The binder covers a mostly helical surface of the ribonuclease VapC from Methanotrichaceae. Phenylalanine, leucine and isoleucine side chains form a nonpolar patch there, accompanied by charged residues and a short, glycine-containing loop. The starting design, an 87-residue minibinder, meets this surface with its second, third and fourth helices and one loop.

Target sequence: MIVLDTSALIDLFRGGEEVKGVIGGDVTTTIINYYEIFVGIRRYRSKTEEKFFRRFFSDIRILDFNLTAAERSSEIMARLMDLGISINAFDILISGIAVASGGETLMTKDRDFLSIAKVTELNIKVY

Starting binder sequence: SERERLIEIVREFKEKLKEGGEEDIERFKELADEAFDVLIDSPAIDLLALISFYQGGYALSEAREGNVSEAIQEAKKRVAEALKILS

Backbone model:
Amino acid sequence: MIVLDTSALIDLFRGGEEVKGVIGGDVTTTIINYYEIFVGIRRYRSKTEEKFFRRFFSDIRILDFNLTAAERSSEIMARLMDLGISINAFDILISGIAVASGGETLMTKDRDFLSIAKVTELNIKVY
Amino acid sequence: SERERLIEIVREFKEKLKEGGEEDIERFKELADEAFDVLIDSPAIDLLALISFYQGGYALSEAREGNVSEAIQEAKKRVAEALKILS
């Protein structure tokens, strides 16, 4: 199962090829990523962009933030704090959801996930 | 069939891109949006074909003075990809 981060979703929208290469497989995103995308859509009010993302999200699974995801996220946060590493809280929640849901790979353009990779079993593909 | 209808819509747009030039950019943007509205509502369209078509329309929407020809070439590429997937 491949989990798409917000930066990967935006890259796909803008003509990126990396995510297109995996669309035929088991592709997902998280409810946090959905939130981040729709913040952008509501600010810019592009009708075509909104239509695309609504259809895209109806065709893939959106992973929830549940109790297991909260446990995994808290473990990740605590490990990063023990290492003195400060990371955006949303990136940690996204990673916890991916781990809790059995995600194998997280695809992102955000290098901050390299720090998260140090404390999780999640295969983080930064491109 | 619904699939044949989608193929015809994409093929027709591809031919208009081929026949036109830089002066047609605003018309191409309109045609892309019109076609996309039909494609996006169809349950028969492959997600990958829809993505490819969308990327073509995005390239046109981002065209500006100095890169209109490149935007049209990118749109042609993406629309051809969408047609290949549907076919």

Each mutant is compared with its parent, the best design up to that point, and a swap is carried forward only when the mutant ranks higher. All structures and outcomes come from computational prediction, with nothing measured in an assay.

## Mutant 1: S52W

With S52W, predicted binding deteriorates sharply relative to the parent. Ser52, on binder helix 3, hydrogen-bonds to target Lys20, whereas tryptophan only rests against it. Binder Gln55 and Arg78 also lose their hydrogen bonds to the backbone of target Gly16 and Gly15, respectively, suggesting that the bulky ring disturbs the neighbouring polar network.

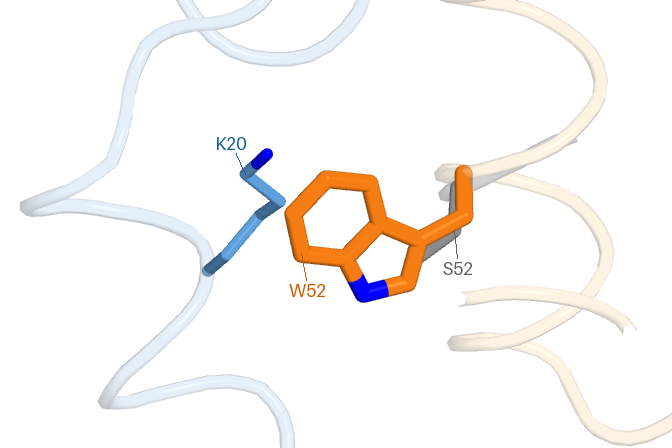
S52W beside target Lys20, with the old side chain in gray, the new one in orange and the target in blue. Each close-up shows one of several predicted models, with close polar atoms joined by dashes; the text counts only contacts that most of the models share.

## Mutant 2: R78Q

R78Q is predicted to impair binding. Arg78, on binder helix 4, lies against target Gly15, hydrogen-bonds to its backbone and forms a salt bridge with target Glu17. The shorter, neutral glutamine offers only a hydrogen bond to target Lys20, and binder Gln55 loses its bond to target Gly16. Removing a positive charge from beside Lys20 apparently does not repay these losses.

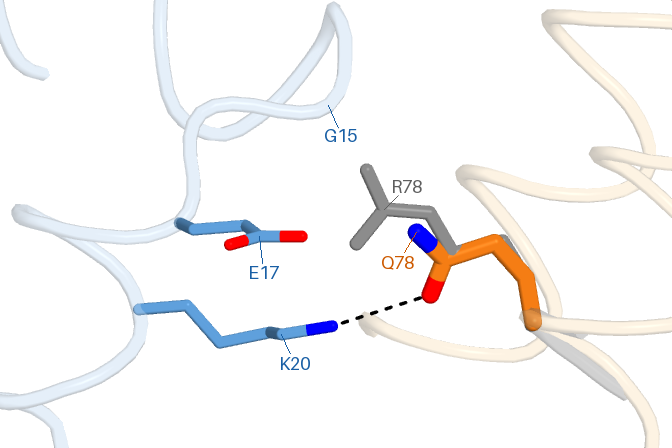
R78Q with target Gly15, Glu17 and Lys20.

## Mutant 3: P43W

P43W leaves the design about an equally good binder in the model. Pro43, in the binder loop between helices 2 and 3, only grazes target Arg55, and tryptophan finds no lasting partner. A larger nonpolar side chain seems to add little when it does not settle against the target.

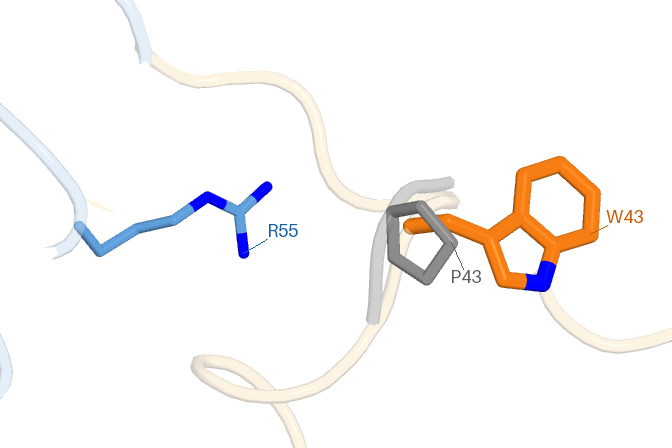
P43W with target Arg55.

## Mutant 4: R78W

The main effect of R78W is to weaken the predicted interaction severely. The model cannot place this mutant with confidence, so its contacts are unknown. Tryptophan lacks the charge and flexible reach with which arginine engages target Glu17 and Gly15, a plausible explanation that also fits the glutamine result.

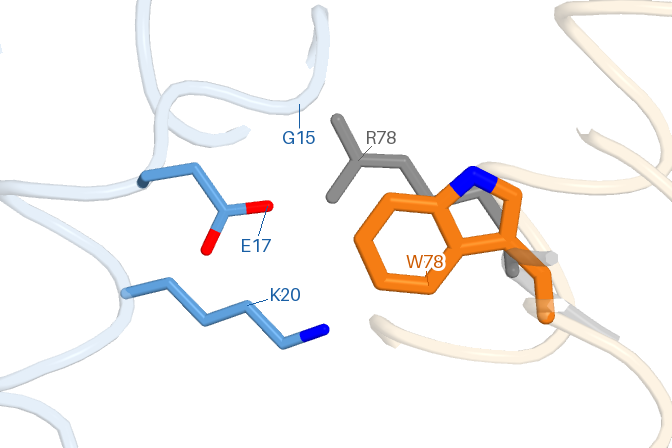
R78W with target Gly15, Glu17 and Lys20.

## Mutant 5: I40V

Introducing I40V raises predicted binding, and this mutant becomes the parent. At this position on binder helix 2, both residues sit against target Lys51 and Arg55 and make a backbone hydrogen bond to Arg55. Valine is one carbon smaller, but the unchanged contacts do not explain the gain.

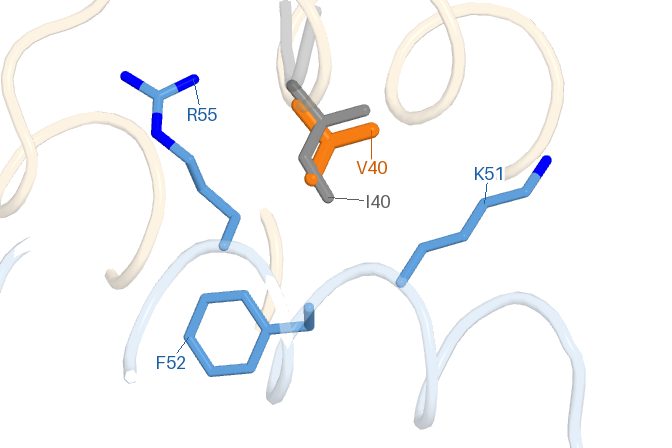
I40V with target Lys51, Phe52 and Arg55.

## Mutant 6: I51W

I51W seems to hurt modelled binding. Ile51, on binder helix 3, nestles among target Leu12, Lys20, Ile23, Phe52 and Phe56. Tryptophan gives up Phe56, reaches target Gly15 and hydrogen-bonds to the Leu12 backbone.

Nearby, binder Ser52 and Gln55 lose their hydrogen bonds to target Lys20, and Gln55 trades the backbone of target Gly16 for that of Phe13 and Gly15. Binder Asp33 gains a bond to target Thr48. The ring is probably too large to fit without displacing its neighbours.

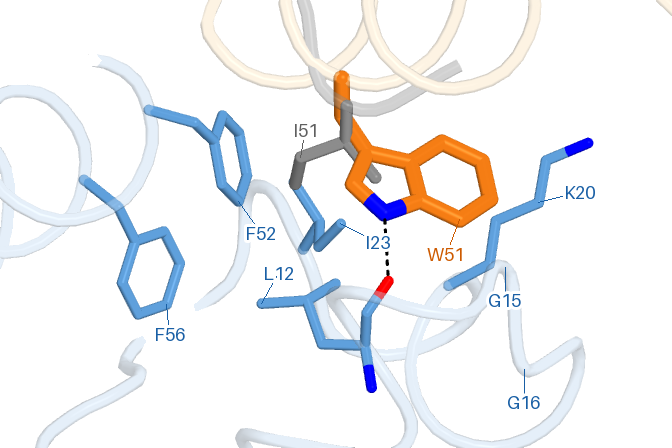
I51W amid target Leu12, Gly15, Gly16, Lys20, Ile23, Phe52 and Phe56.

## Mutant 7: Y54A

With Y54A, predicted binding holds steady relative to the parent. Tyr54, on binder helix 3, contacts target Phe13, Thr48 and Phe52. Alanine loses Thr48 but still touches both phenylalanines, which suggests that the tyrosine ring contributes little overall. The parent keeps Tyr54.

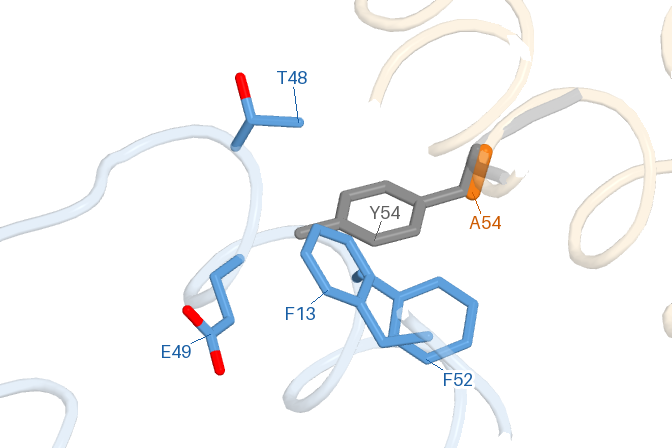
Y54A with target Phe13, Thr48, Glu49 and Phe52.

## Mutant 8: F36W and R78Q

Together, F36W and R78Q are expected to impair binding greatly. Phe36, on binder helix 2, lies against target Thr48 and Phe52, and tryptophan retains only Phe52. Binder Gln78 hydrogen-bonds to target Glu17 and Lys20 but lacks arginine's salt bridge and its hold on target Gly15, while binder Glu74 now sits near the like-charged Glu17. The drop exceeds that of R78Q alone, hinting at a cost from F36W, although the parents differ and F36W is not isolated.

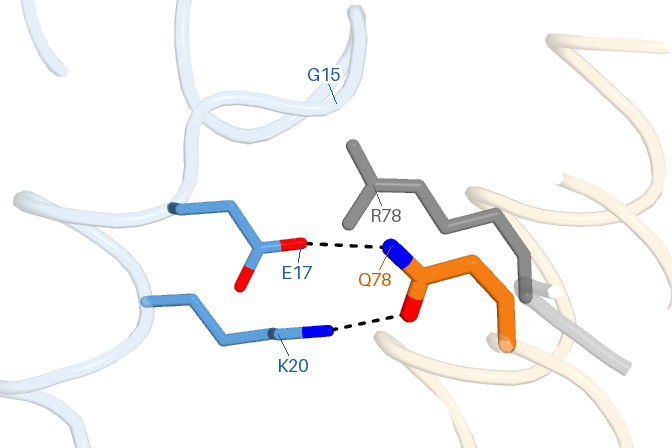
The R78Q swap of this pair, with target Gly15, Glu17 and Lys20.

## Mutant 9: K14L and A32F

K14L and A32F make the design a stronger predicted binder, and both join I40V in the parent. Position 14, on binder helix 1, has no stable target contact as either lysine or leucine. On binder helix 2, Phe32 brushes target Thr48, which alanine does not steadily reach, and Asp33 gains a hydrogen bond to the same threonine. The added nonpolar bulk may improve the binder's own packing, but neither swap can be credited separately.

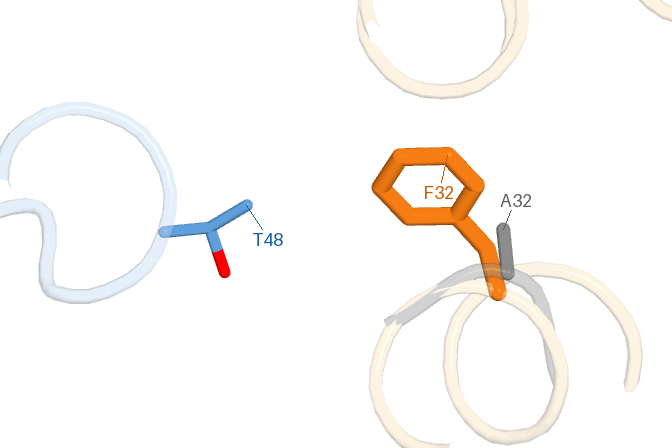
The A32F swap of this pair, with target Thr48.

## Mutant 10: D41E

The point about D41E is that it leaves the computed interaction essentially alone. At the end of binder helix 2, aspartate and glutamate alike merely skim target Arg55. The longer acid forms no salt bridge, despite the opposite charge nearby.

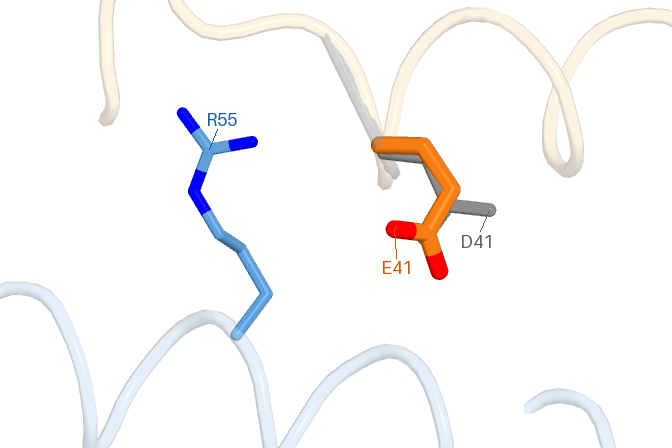
D41E with target Arg55.

## Mutant 11: Y58W

Introducing Y58W leaves predicted binding intact. Tyr58, on binder helix 3, leans on target Phe13 and Arg14, whereas tryptophan meets only Arg14. Either the Phe13 contact is worth little from this position, or the broader ring compensates against the arginine.

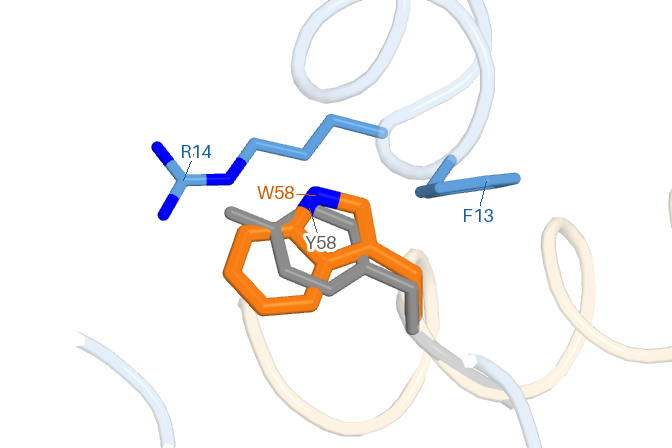
Y58W with target Phe13 and Arg14.

## Mutant 12: Q55V

Q55V appears to hurt predicted binding badly. Gln55, on binder helix 3, hydrogen-bonds to the backbone of target Leu12 and Gly16 and to target Lys20, while lying against Gly15 and Lys20. No reliable bound arrangement emerges for the mutant. Valine's short, branched side chain cannot form hydrogen bonds, so the likely cause is the loss of a polar anchor at the target's glycine loop.

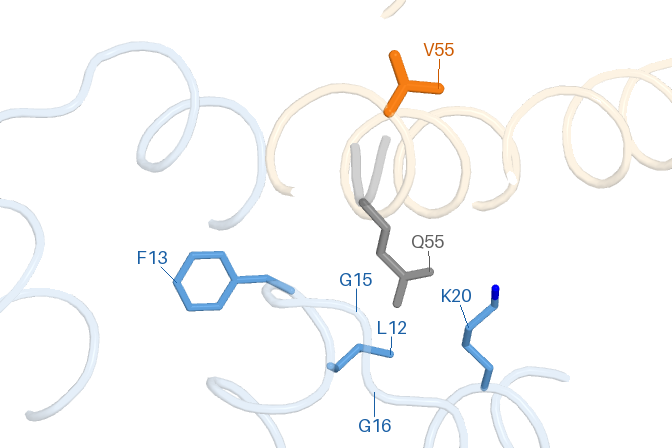
Q55V laid onto the parent's pose, with target Leu12, Phe13, Gly15, Gly16 and Lys20.

## Mutant 13: F36Y and D41T

With F36Y and D41T, computed binding deteriorates relative to the parent. Binder Tyr36 stays against target Thr48 but exchanges phenylalanine's packing against target Phe52 for a hydrogen bond to that residue's backbone. Binder Thr41, like aspartate, hardly meets target Arg55. Binder Asp33 loses its bond to Thr48, and binder Tyr54 loses a contact with target Glu49 that this parent has. The contacts point toward the added hydroxyl at position 36, though the swaps are not tested apart.

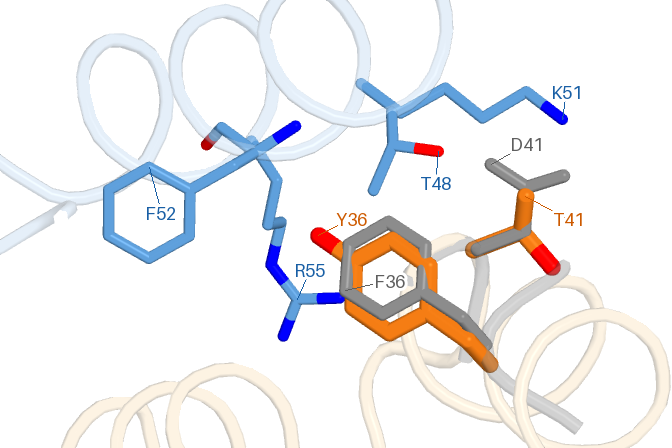
F36Y and D41T with target Thr48, Lys51, Phe52 and Arg55.

## Mutant 14: Y54R

Y54R is predicted to impair binding. In this parent, binder Tyr54 covers target Phe13, Thr48, Glu49 and Phe52. Arginine keeps only the phenylalanines and adds a hydrogen bond to the Phe13 backbone.

Binder Gln55 gains bonds to target Gly15 and Glu17, but binder Asp33, Leu48 and Ile51 lose contact with target Thr48, Ile23 and Phe56, respectively. A long, charged side chain beside aromatic rings may shift the binder, costing more in nonpolar packing than the new hydrogen bonds return.

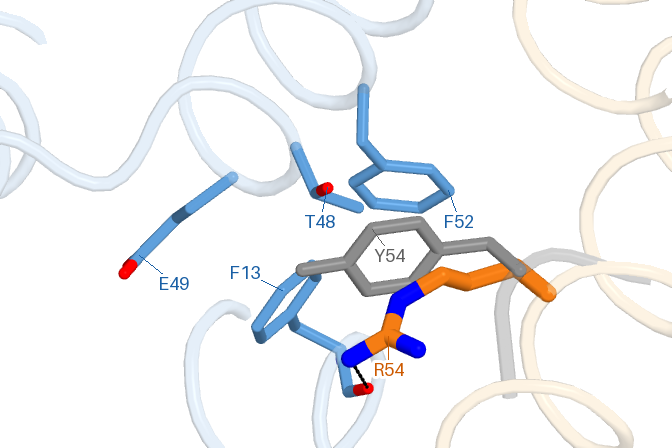
Y54R with target Phe13, Thr48, Glu49 and Phe52.

## Mutant 15: Y54F

Y54F yields a predicted binder about as good as the parent. Phenylalanine preserves tyrosine's contacts with target Phe13, Thr48, Glu49 and Phe52. Because the two side chains differ only by a hydroxyl, that group appears dispensable here.

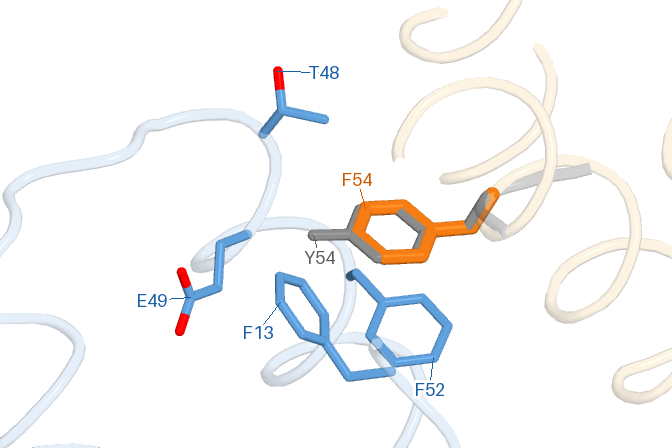
Y54F with target Phe13, Thr48, Glu49 and Phe52.

## Mutant 16: D37N

The finding for D37N is that it leaves the modelled interaction much as it is. Asp37, on binder helix 2, forms a salt bridge with target Lys51, and the similarly shaped asparagine substitutes a hydrogen bond. A neutral polar partner seems sufficient, perhaps because water screens charges at the rim of an interface.

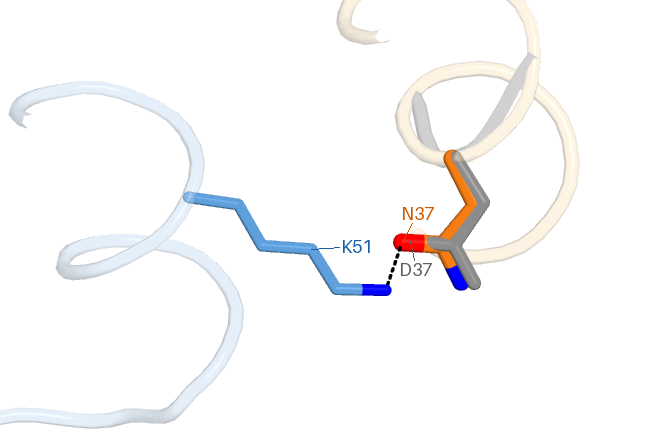
D37N with target Lys51.

## Mutant 17: D33S

Introducing D33S is expected to leave binding intact. Asp33, on binder helix 2, hydrogen-bonds to target Thr48, while the shorter serine makes no persistent target contact. That bond therefore seems minor, and is unlikely by itself to explain the gain from K14L and A32F.

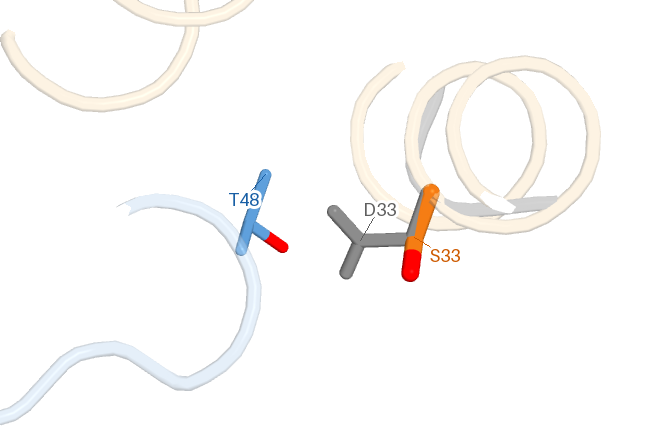
D33S with target Thr48.

## Mutant 18: V40F

V40F seems neutral for predicted binding. Binder Phe40 keeps valine's contact with target Lys51 and the backbone hydrogen bond to target Arg55. It no longer packs against Arg55, but binder Phe36 now reaches Lys51, which may offset the loss. Since a large ring is tolerated, small size alone is a poor explanation for valine's advantage over isoleucine.

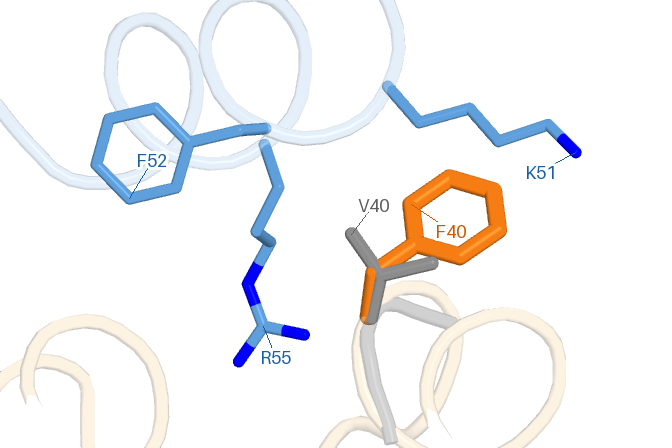
V40F with target Lys51, Phe52 and Arg55.

## Mutant 19: Y54A

With Y54A on the present parent, predicted binding improves, and the swap is kept. Of tyrosine's contacts with target Phe13, Thr48, Glu49 and Phe52, alanine retains only Phe52. Binder Asp33 loses its bond to Thr48, while binder Phe32 now settles against that threonine.

The same swap is neutral in mutant 7, whose parent lacks K14L and A32F. One reading is that removing the tyrosine ring lets Phe32 close onto the target, an opportunity that binder Ala32 cannot use.

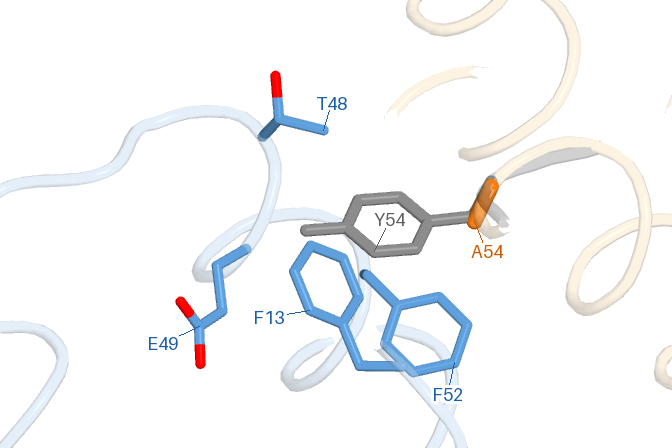
Y54A with target Phe13, Thr48, Glu49 and Phe52.

## The final design and its interface

Mutant 19 is the best design overall. It carries K14L, A32F, I40V and Y54A, has a confidently modelled interface, and ranks far above the start in predicted binding.

Final binder sequence: SERERLIEIVREFLEKLKEGGEEDIERFKELFDEAFDVLVDSPAIDLLALISFAQGGYALSEAREGNVSEAIQEAKKRVAEALKILS

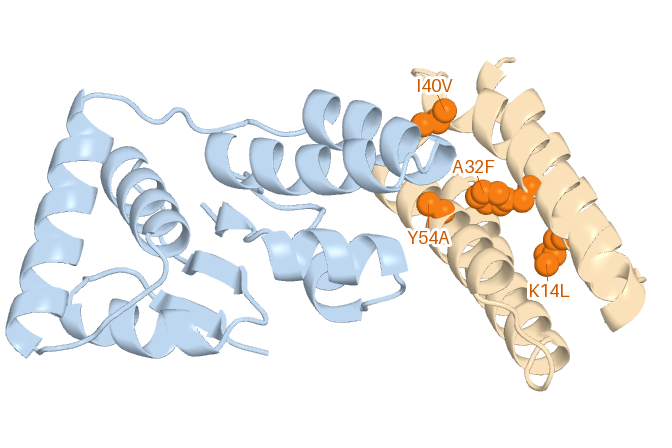
The whole final complex, with the target in pale blue, the binder in pale orange and the side chains that differ from the start as orange spheres.

The predictions favour a binder that combines precise polar contacts around the target's glycine loop with well-fitted packing on its nonpolar patch. On the polar side, they favour glutamine at binder position 55 for the backbone of target Leu12 and Gly16, arginine at 78 for target Gly15 and Glu17, and a small polar residue such as serine at 52 beside target Lys20.

On the nonpolar side, they favour isoleucine over tryptophan at binder position 51, among target Leu12, Ile23, Phe52 and Phe56. Binder Leu47, Leu48 and Leu50 extend this packing but are untested. Near target Thr48 and Phe52, the preferred combination is phenylalanine at binder positions 32 and 36 with alanine at 54, in a binder that also has Leu14. Valine or phenylalanine suits binder position 40, and either aspartate or asparagine at 37 serves target Lys51. Binder positions 33, 41, 43 and 58 tolerate the single swaps tried.

The predictions argue against tryptophan at binder positions 51, 52 and 78, arginine at 54, and removing either the charge at 78 or the hydrogen-bonding side chain at 55. Enlarging binder Phe36 also looks unfavourable, although that evidence comes only from paired swaps.